The target is the toxin RelE from Pseudomonadota.

Target sequence: MQTIVELPEFIKRASNLLKDGEKASIINYLAFHPQAGDLIQGTGGIRKLRWSAQGKGKSGGVRVIYYYHNGCVPLFLLTVFGKGEKANISKSERNELSKLTELLLKRYGG

Starting antibody Fv, numbered sequentially along its heavy (H:) and light (L:) chains: VH: QVQLVQSGAEVKKPGASVKVSCKASGYHIAVFGINWVRQAPGQGLEWMGEILSFSGETYYDEKFQGRVTMTRDTSISTAYMELSRLRSDDTAVYYCARTDFDYGSGLAYWGQGTTVTVSS VL: DIQMTQSPSFLSASVGDRVTITCRASQSIGTSLAWYQQKPEKAPKRLIYKASNLASGVPSRFSGSGSGTEFTLTISSLQPEDFATYYCQQDYNTLPTFGQGTKLEIK

Structure prediction before any mutation:
């Protein structure tokens, strides 16, 4: 089971985008399925997980952006987007994300 | 070392707009949100809003909704706060500030402040 | 909005005194509270985060405590350089708010 750490941007955006219990469900799912999200190329391990509230609510669906390296390093919840928000990560953003993953691994990987 | 360096003082007439910049160095802007806090002469600190660095989502205090726009350009590690339809009571020192890694870290780093004076 | 109320608004004390400043939230904020010191014409400096964690470089005479709705900042032995205005800030939700400030003057 994977250790999960929420970064500040995820905390703030999740408070707006997710109802009671949805964040816990996402965290529990990723704790057992850390590689479930699609890898974002050129970021050093950042993934995008689509999460749907299919059985609840009328407009659902978020995309959880997270960093997974391995079972020895915490999985970091970086941010979350709602349906219809930002669809793509630009080349510039991928470069910044690669620097972020290097920082996270250095700070928490040892 | 982490530094937030703000643009210089501004003098504006009522009705004009001001755009203050905040250049970050010593860290990667994509990890931390930039907060804007102002302080009128002799008054306390007043949180204006925040722009999240990765998503670009903004959160504004109700008092400033409709007059404030916060943006950032990650390629030059710079955040901006623009306040429109200025009034004399917008005269204040405007600070940018940033959190740290931990949840609930508060505002770990502060810019030097930018004095904006609104007078006829 | 979560309103933060500081008490007292003004405090006069002597070097060596133990000083306590209180901050009350209008609703529970867990431990999501920071304390700042501001000297005239300077940017605020963070002293305490998460209610009780001492920020790097802050002297150990400063301490914070509390959770929920009531929080305290304590200076165990007041020094001349501690003359300043102190603010609390909640960082619990998307609309952080500051207390109105406590001006600390040396007798």
């Amino acid at each position: 089971m994977q250790t999960i750490v929420e970064l500040p941007e995820f905390i703030k955006r999740a408070s707006n985008l997710l109802k009671d219990g949805e964040k816990a469900s996402i965290i529990n799912y990723l704790a057992f399925h850390p590689q479930a999200g699609d890898l974002i190329q050129g970021t050093g391990g950042i993934r995008k997980l689509r999460w749907s509230a299919q059985g609840k609510g009328k407009s659902g669906g978020v995309r959880v952006i997270y960093y997974y390296h391995n079972g020895c390093v915490p999985l970091f919840l970086l941010t979350v987007f709602g349906k219809g928000e930002k669809a793509n990560i630009s080349k510039s953003e991928r470069n910044e994300l690669s620097k972020l993953t290097e920082l996270l691994l250095k700070r928490y990987g040892g | 070392q982490v530094q937030l360096v703000q643009s210089g003082a501004e003098v504006k007439k009522p009705g004009a707009s001001v755009k203050v910049s905040c250049k970050a160095s010593g860290y990667h802007i994509a990890v931390f949100g930039i907060n804007w806090v102002r302080q009128a002469p002799g008054q306390g600190l007043e949180w204006m809003g925040e722009i999240l660095s990765f998503s670009g989502e903004t959160y504004y205090d109700e008092k400033f909704q409709g007059r404030v726009t916060m943006t950032r350009d990650t390629s030059i590690s710079t955040a901006y706060m623009e306040l429109s339809r200025l009034r004399s009571d917008d005269t204040a020192v405007y600070y940018c500030a940033r959190t740290d890694f931990d949840y609930g870290s508060g505002l770990a780093y502060w810019g030097q402040g930018t004095t904006v004076t609104v007078s006829s | 909005d979560i309103q933060m109320t500081q008490s007292p608004s003004f405090l006069s004390a002597s070097v060596g005194d133990r000083v306590t400043i209180t901050c009350r939230a209008s609703q529970s904020i867990g431990t999501s509270l920071a304390w700042y010191q501001q000297k005239p014409e300077k940017a605020p400096k963070r002293l305490i985060y998460k209610a009780s964690n001492l920020a790097s470089g802050v002297p150990s005479r400063f301490s914070g405590s509390g959770s929920g709705t009531e929080f305290t900042l304590t200076i165990s032995s007041l020094q001349p350089e501690d003359f300043a205005t102190y603010y609390c800030q909640q960082d619990y939700n998307t609309l952080p708010t500051f207390g109105q400030g406590t001006k600390l003057e040396i007798k």

All structures and binding outcomes here come from prediction, and none has been measured.

## H:S55D

H:Ser55 hydrogen-bonds to the target's Glu9 and rests against its Arg13, so what happens when it becomes aspartate?

Predicted affinity falls, and the starting design remains the template, the best design so far on which each variant is built. The variant cannot be placed reliably, but its new negative charge probably repels Glu9.

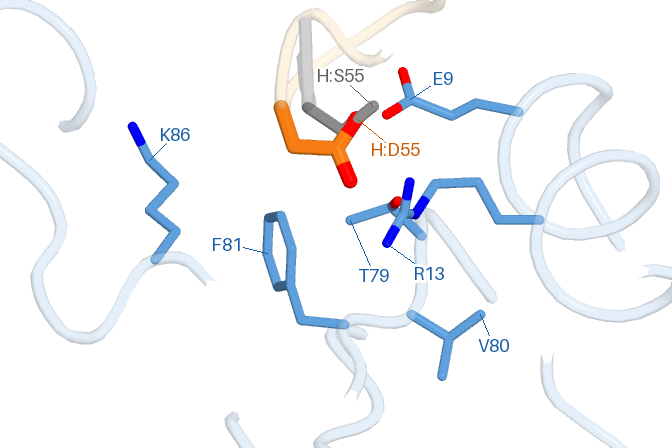
H:S55D is overlaid on the template's pose near Glu9 and Arg13, with the old side chain gray, the new one orange and target residues blue. The close-ups each come from a single predicted structure, whose polar contacts are dashed; the text counts only contacts that most of the models share.

## H:F54W

H:Phe54 contacts the target's Glu9, Thr79 and Leu97, with a backbone hydrogen bond to Glu9. How does tryptophan compare?

Its predicted affinity is lower. The new contacts are uncertain, though the double ring may be too bulky for this site.

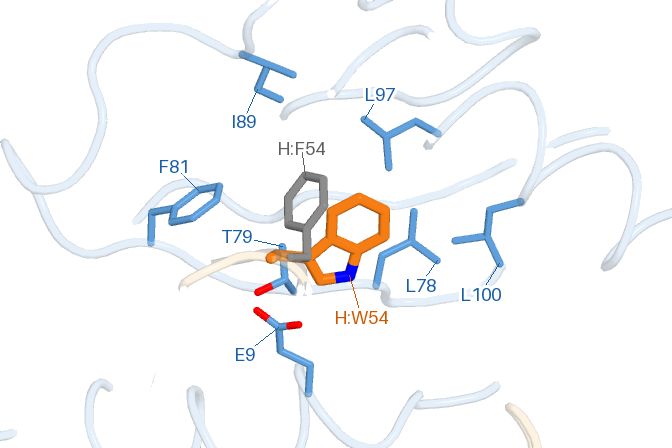
H:F54W is shown with the target's Glu9, Thr79 and Leu97.

## H:V31F and H:L52H

What if phenylalanine replaces H:Val31, which touches the target's Leu100, while histidine replaces H:Leu52, which lies against its Glu9, Lys12 and Arg13?

Predicted affinity decreases, and no dependable binding geometry emerges. Either ring could crowd a site that holds an aliphatic side chain, but their effects cannot be separated.

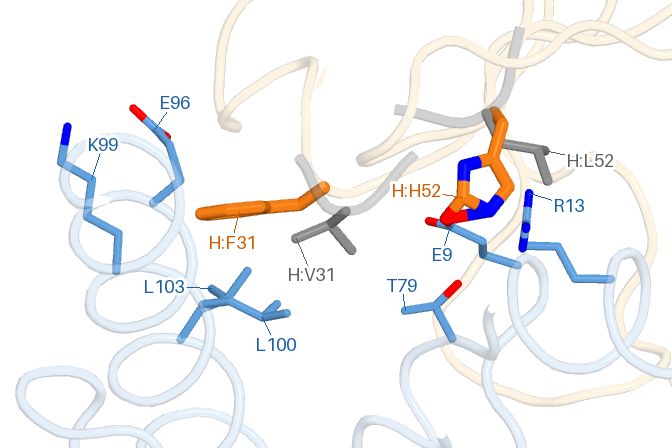
H:V31F and H:L52H appear with the target's Glu9, Arg13 and Leu100.

## H:F101R and H:Y103H

H:Phe101 meets the target's Leu103 and Arg107, and H:Tyr103 meets its Ile11. What do arginine and histidine do in their respective places?

Together they give lower predicted affinity, with the complex poorly defined. More polar side chains may suit these largely hydrophobic contacts less well, although neither edit is tested alone.

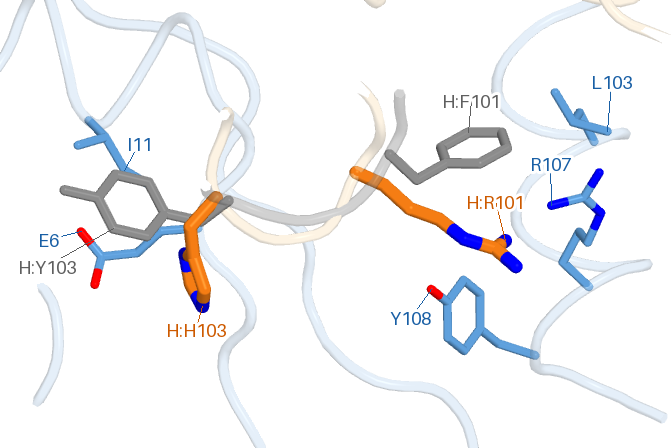
H:F101R and H:Y103H are drawn with the target's Ile11, Leu103 and Arg107.

## H:L52N

How does asparagine fare in place of H:Leu52, against the target's Glu9, Lys12 and Arg13?

Predicted affinity falls. The variant's placement is unclear, but these charged target residues have hydrocarbon stems, which leucine probably covers better than a polar amide can.

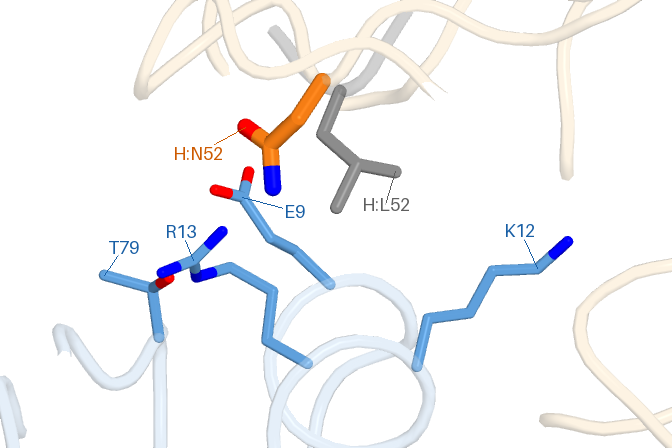
H:L52N is overlaid on the template's pose beside the target's Glu9, Lys12 and Arg13.

## H:L52Y

What if the same H:Leu52, touching the target's Glu9, Lys12 and Arg13, becomes tyrosine?

The result is lower predicted affinity, without a trustworthy view of the contacts. Tyrosine offers ample nonpolar surface, so size and shape seem to matter here too.

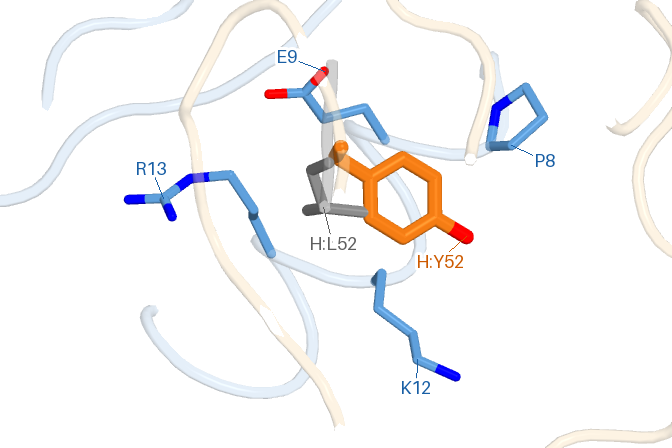
H:L52Y is shown among the target's Pro8, Glu9, Lys12 and Arg13.

## H:Y59E

H:Tyr59 forms a hydrogen bond with the target's Asn16. What follows a change to glutamate?

Predicted affinity decreases. Glutamate can accept hydrogen bonds but may be too short to reach Asn16, an idea the modelled complex is too uncertain to confirm.

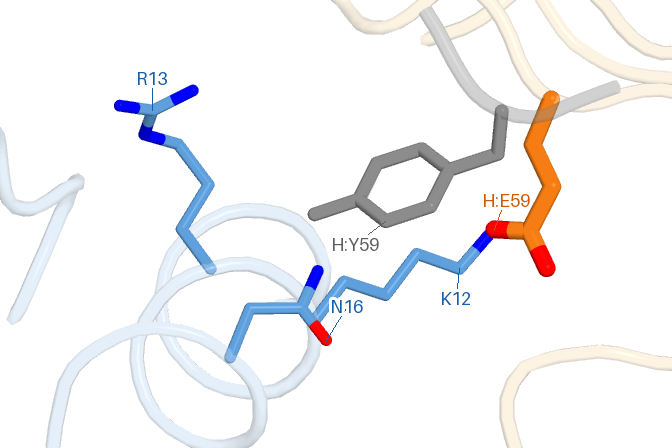
H:Y59E appears with the target's Lys12, Arg13 and Asn16.

## H:F54Y

What does adding a hydroxyl do to H:Phe54, which sits against the target's Glu9, Thr79 and Leu97?

Predicted affinity is lower with tyrosine, and the starting design is still the template. The new contacts are unresolved. As with tryptophan, a larger and more polar ring may fit poorly in this partly hydrophobic site.

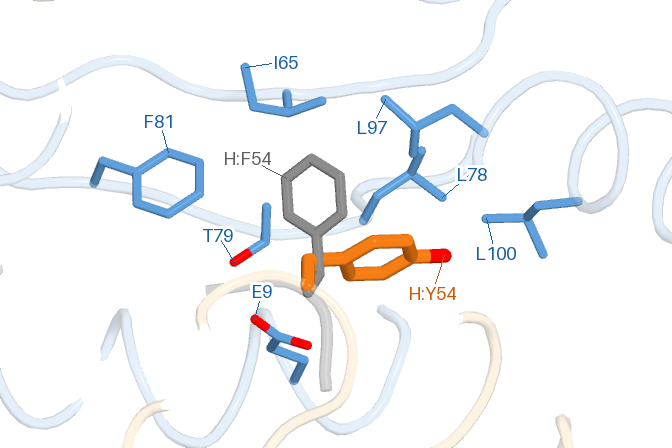
H:F54Y is drawn with the target's Ile65, Thr79, Phe81 and Leu97.

## H:H28P

H:His28 leans on the target's Glu96 and Lys99. How does the design respond to proline here?

Predicted affinity rises, and this variant becomes the template. H:Pro28 touches the target's Lys99 and Leu100, H:Ile29 gains a backbone hydrogen bond to its Glu96, and H:Phe54 reaches its Ile89. Proline restricts the backbone and may settle the loop against the target helix, though removing histidine could also contribute.

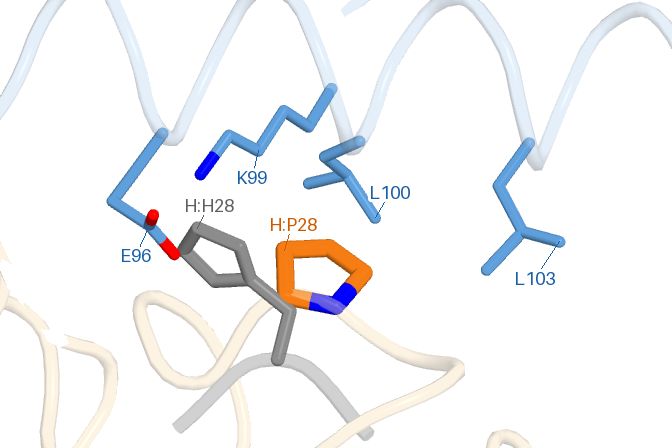
H:H28P is shown beside the target's Glu96, Lys99 and Leu100.

## H:F54K

H:Phe54 now lies against the target's Thr79, Phe81, Ile89 and Leu97 and keeps its backbone bond to Glu9. What is the effect of lysine?

Predicted affinity falls steeply. No reliable arrangement is found, but trading an aromatic ring for a charge among mostly hydrophobic neighbours is probably costly.

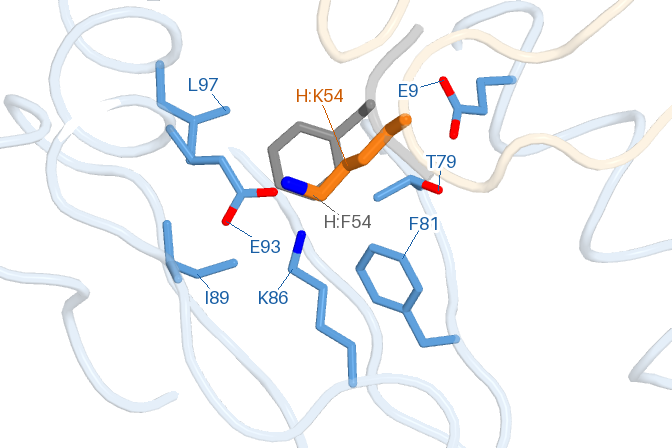
H:F54K appears with the target's Thr79, Phe81, Ile89 and Leu97.

## L:N93L

L:Asn93 has no consistent contact with the target. Does leucine change anything?

Predicted affinity is essentially unchanged, and the edit is not kept. L:Leu93 only grazes the target's Lys12. H:Tyr103 gains contact with that lysine, while H:Ser55 loses contact with the target's Phe81. The position may be too peripheral to matter much.

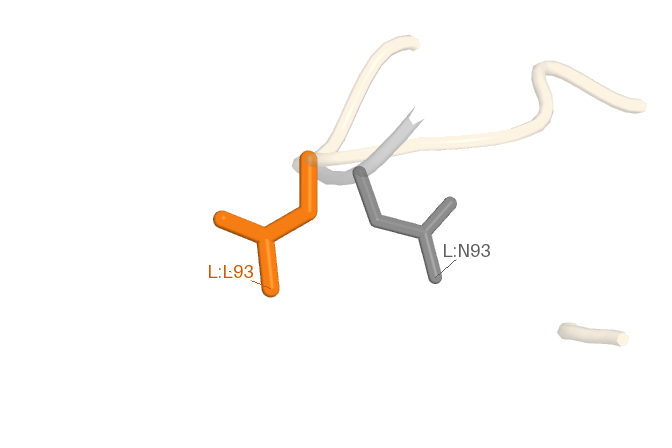
L:N93L is shown with no target residue near enough to draw.

## H:L52K

What happens when lysine takes the place of H:Leu52 alongside the target's Glu9, Lys12 and Arg13?

Predicted affinity is far lower. The geometry is in doubt, but repulsion from Lys12 and Arg13 plausibly outweighs any attraction to Glu9. Like the other replacements here, lysine also lacks leucine's compact hydrophobic shape.

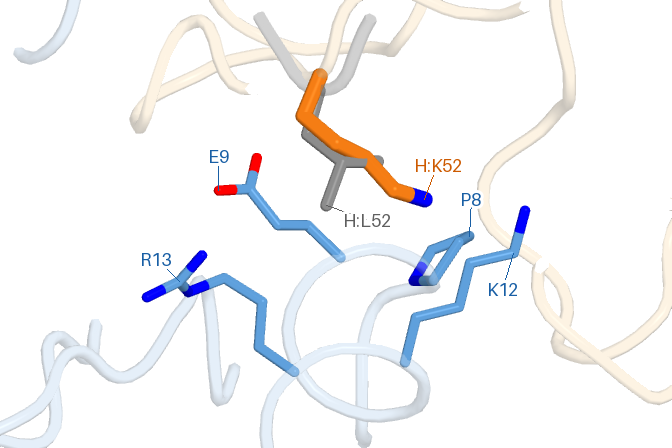
H:L52K is drawn with the target's Glu9, Lys12 and Arg13.

## H:D100I

H:Asp100 just brushes the target's Pro8. How does isoleucine compare?

Predicted affinity stays about level, so the template keeps aspartate. H:Ile100 makes no lasting target contact, which may explain the indifference. Elsewhere H:Val31, H:Phe32 and H:Tyr103 pick up the target's Leu78, Leu100 and Lys12 respectively, and H:Ser55 loses its Phe81 contact, with no evident net benefit.

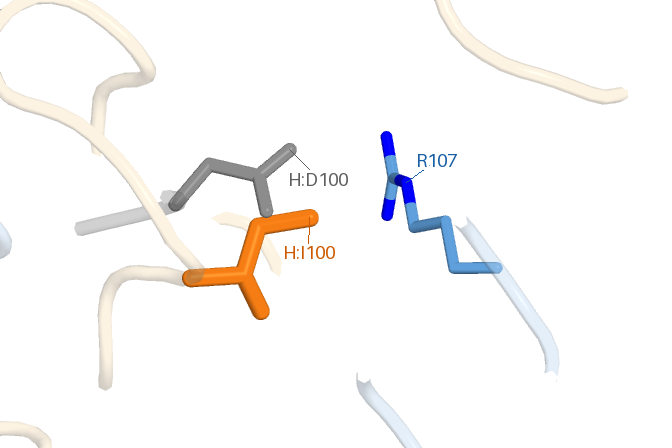
H:D100I appears with the target's Arg107.

## H:P28W and H:A30L

H:Pro28 touches the target's Lys99 and Leu100, and H:Ala30 touches its Glu96. What if they become tryptophan and leucine, respectively?

Predicted affinity increases, and both edits enter the template. H:Trp28 finds no regular partner, while H:Leu30 spans the target's Glu93, Glu96 and Leu97. H:Tyr27, H:Val31 and H:Phe54 gain contacts with the target's Lys99, Leu78 and Lys86 respectively, although the H:Ile29 backbone bond is lost. Leucine's wider coverage of the helix is a plausible cause, but neither edit can be credited alone.

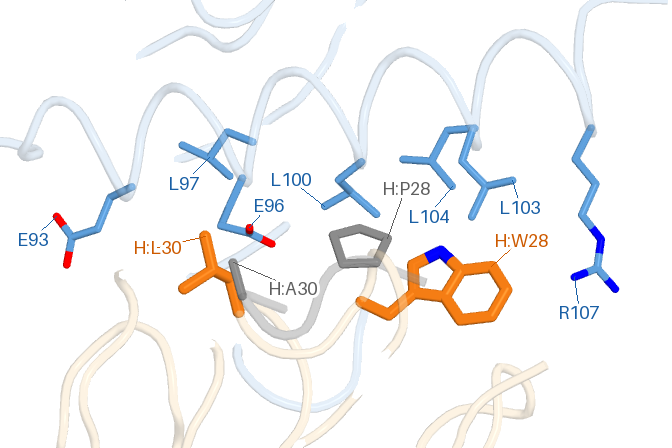
H:P28W and H:A30L are shown with the target's Glu93, Glu96, Leu97 and Leu100.

## H:E57G

H:Glu57 makes a salt bridge with the target's Arg13 and a hydrogen bond with its Asn16. What does glycine do here?

Predicted affinity decreases sharply, and the template stands. H:Gly57 holds no persistent contact, and H:Tyr27 and H:Phe54 lose the target's Lys99 and Lys86 respectively. Losing both polar interactions is the likely cause, perhaps compounded by a looser loop.

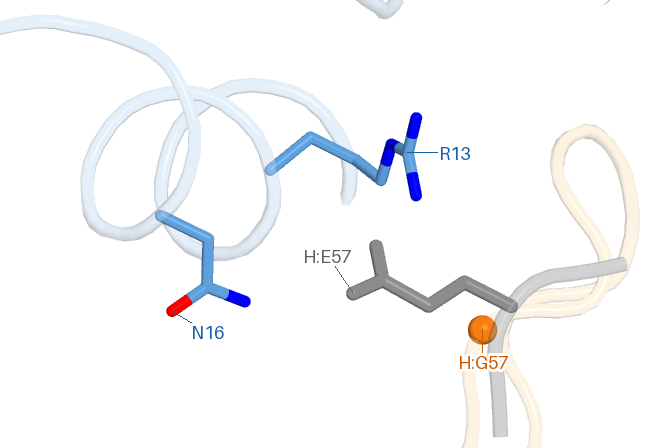
H:E57G is drawn beside the target's Arg13 and Asn16.

## H:D102E

H:Asp102 does not consistently touch the target. What comes of lengthening it by one carbon to glutamate?

Predicted affinity is much higher, making this variant the template. H:Glu102 itself only skims the target's Pro8. H:Phe101 gains the target's Leu7 and loses its Arg107, H:Tyr103 and L:Thr94 gain its Lys12, and H:Tyr27 loses its Lys99. The loop may seat differently, but the glutamate's own contact does not explain so large a change.

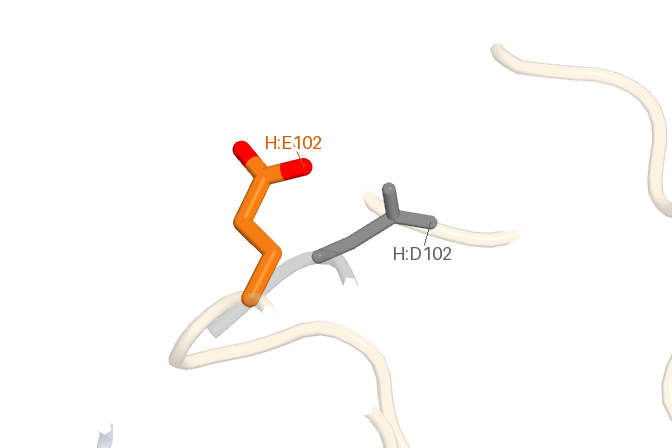
H:D102E is shown with no target residue close enough to include.

## What does RelE want from a binder?

The best design overall carries H:H28W, H:A30L and H:D102E relative to the start, and its predicted affinity is far higher.

Its sequence: VH: QVQLVQSGAEVKKPGASVKVSCKASGYWILVFGINWVRQAPGQGLEWMGEILSFSGETYYDEKFQGRVTMTRDTSISTAYMELSRLRSDDTAVYYCARTDFEYGSGLAYWGQGTTVTVSS VL: DIQMTQSPSFLSASVGDRVTITCRASQSIGTSLAWYQQKPEKAPKRLIYKASNLASGVPSRFSGSGSGTEFTLTISSLQPEDFATYYCQQDYNTLPTFGQGTKLEIK

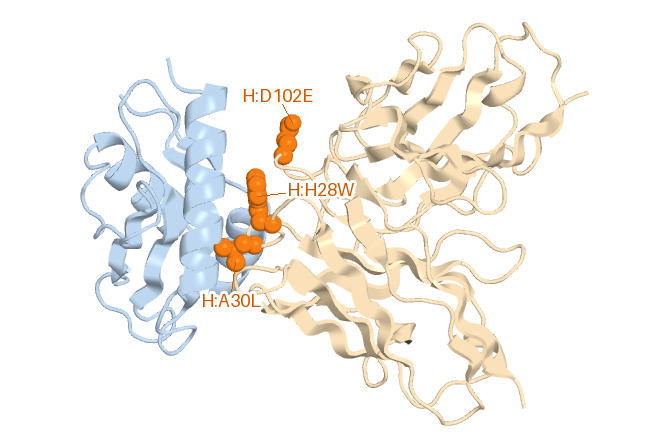
The whole final complex shows the target in pale blue, the binder in pale orange and the side chains that differ from the start as orange spheres.

The predictions favor closely fitted hydrophobic side chains flanked by polar partners. H:Phe54 sits among the target's Ile65, Phe81, Ile89 and Leu97, where a plain phenyl ring outperforms tryptophan, tyrosine and especially lysine. H:Leu52 suits the target's Glu9, Lys12 and Arg13 better than a polar, aromatic or positive replacement. Beside them, the preferred partners are a small neutral hydrogen-bond donor, H:Ser55, for Glu9 and an acid, H:Glu57, for Arg13. H:Tyr59 is preferred to glutamate.

Along the target helix from Glu93 to Leu104, the best model places H:Trp28, H:Leu30, H:Val31 and H:Phe101, with the tryptophan now touching the target's Glu96 and Leu103. H:Tyr103 covers the target's Pro8, Ile11 and Lys12, and the unedited H:Glu50 pairs with that lysine. H:Glu102 is favored over aspartate despite little direct contact. Above all, the predictions argue against lysine at H:52 or H:54 and against removing the side chain of H:Glu57.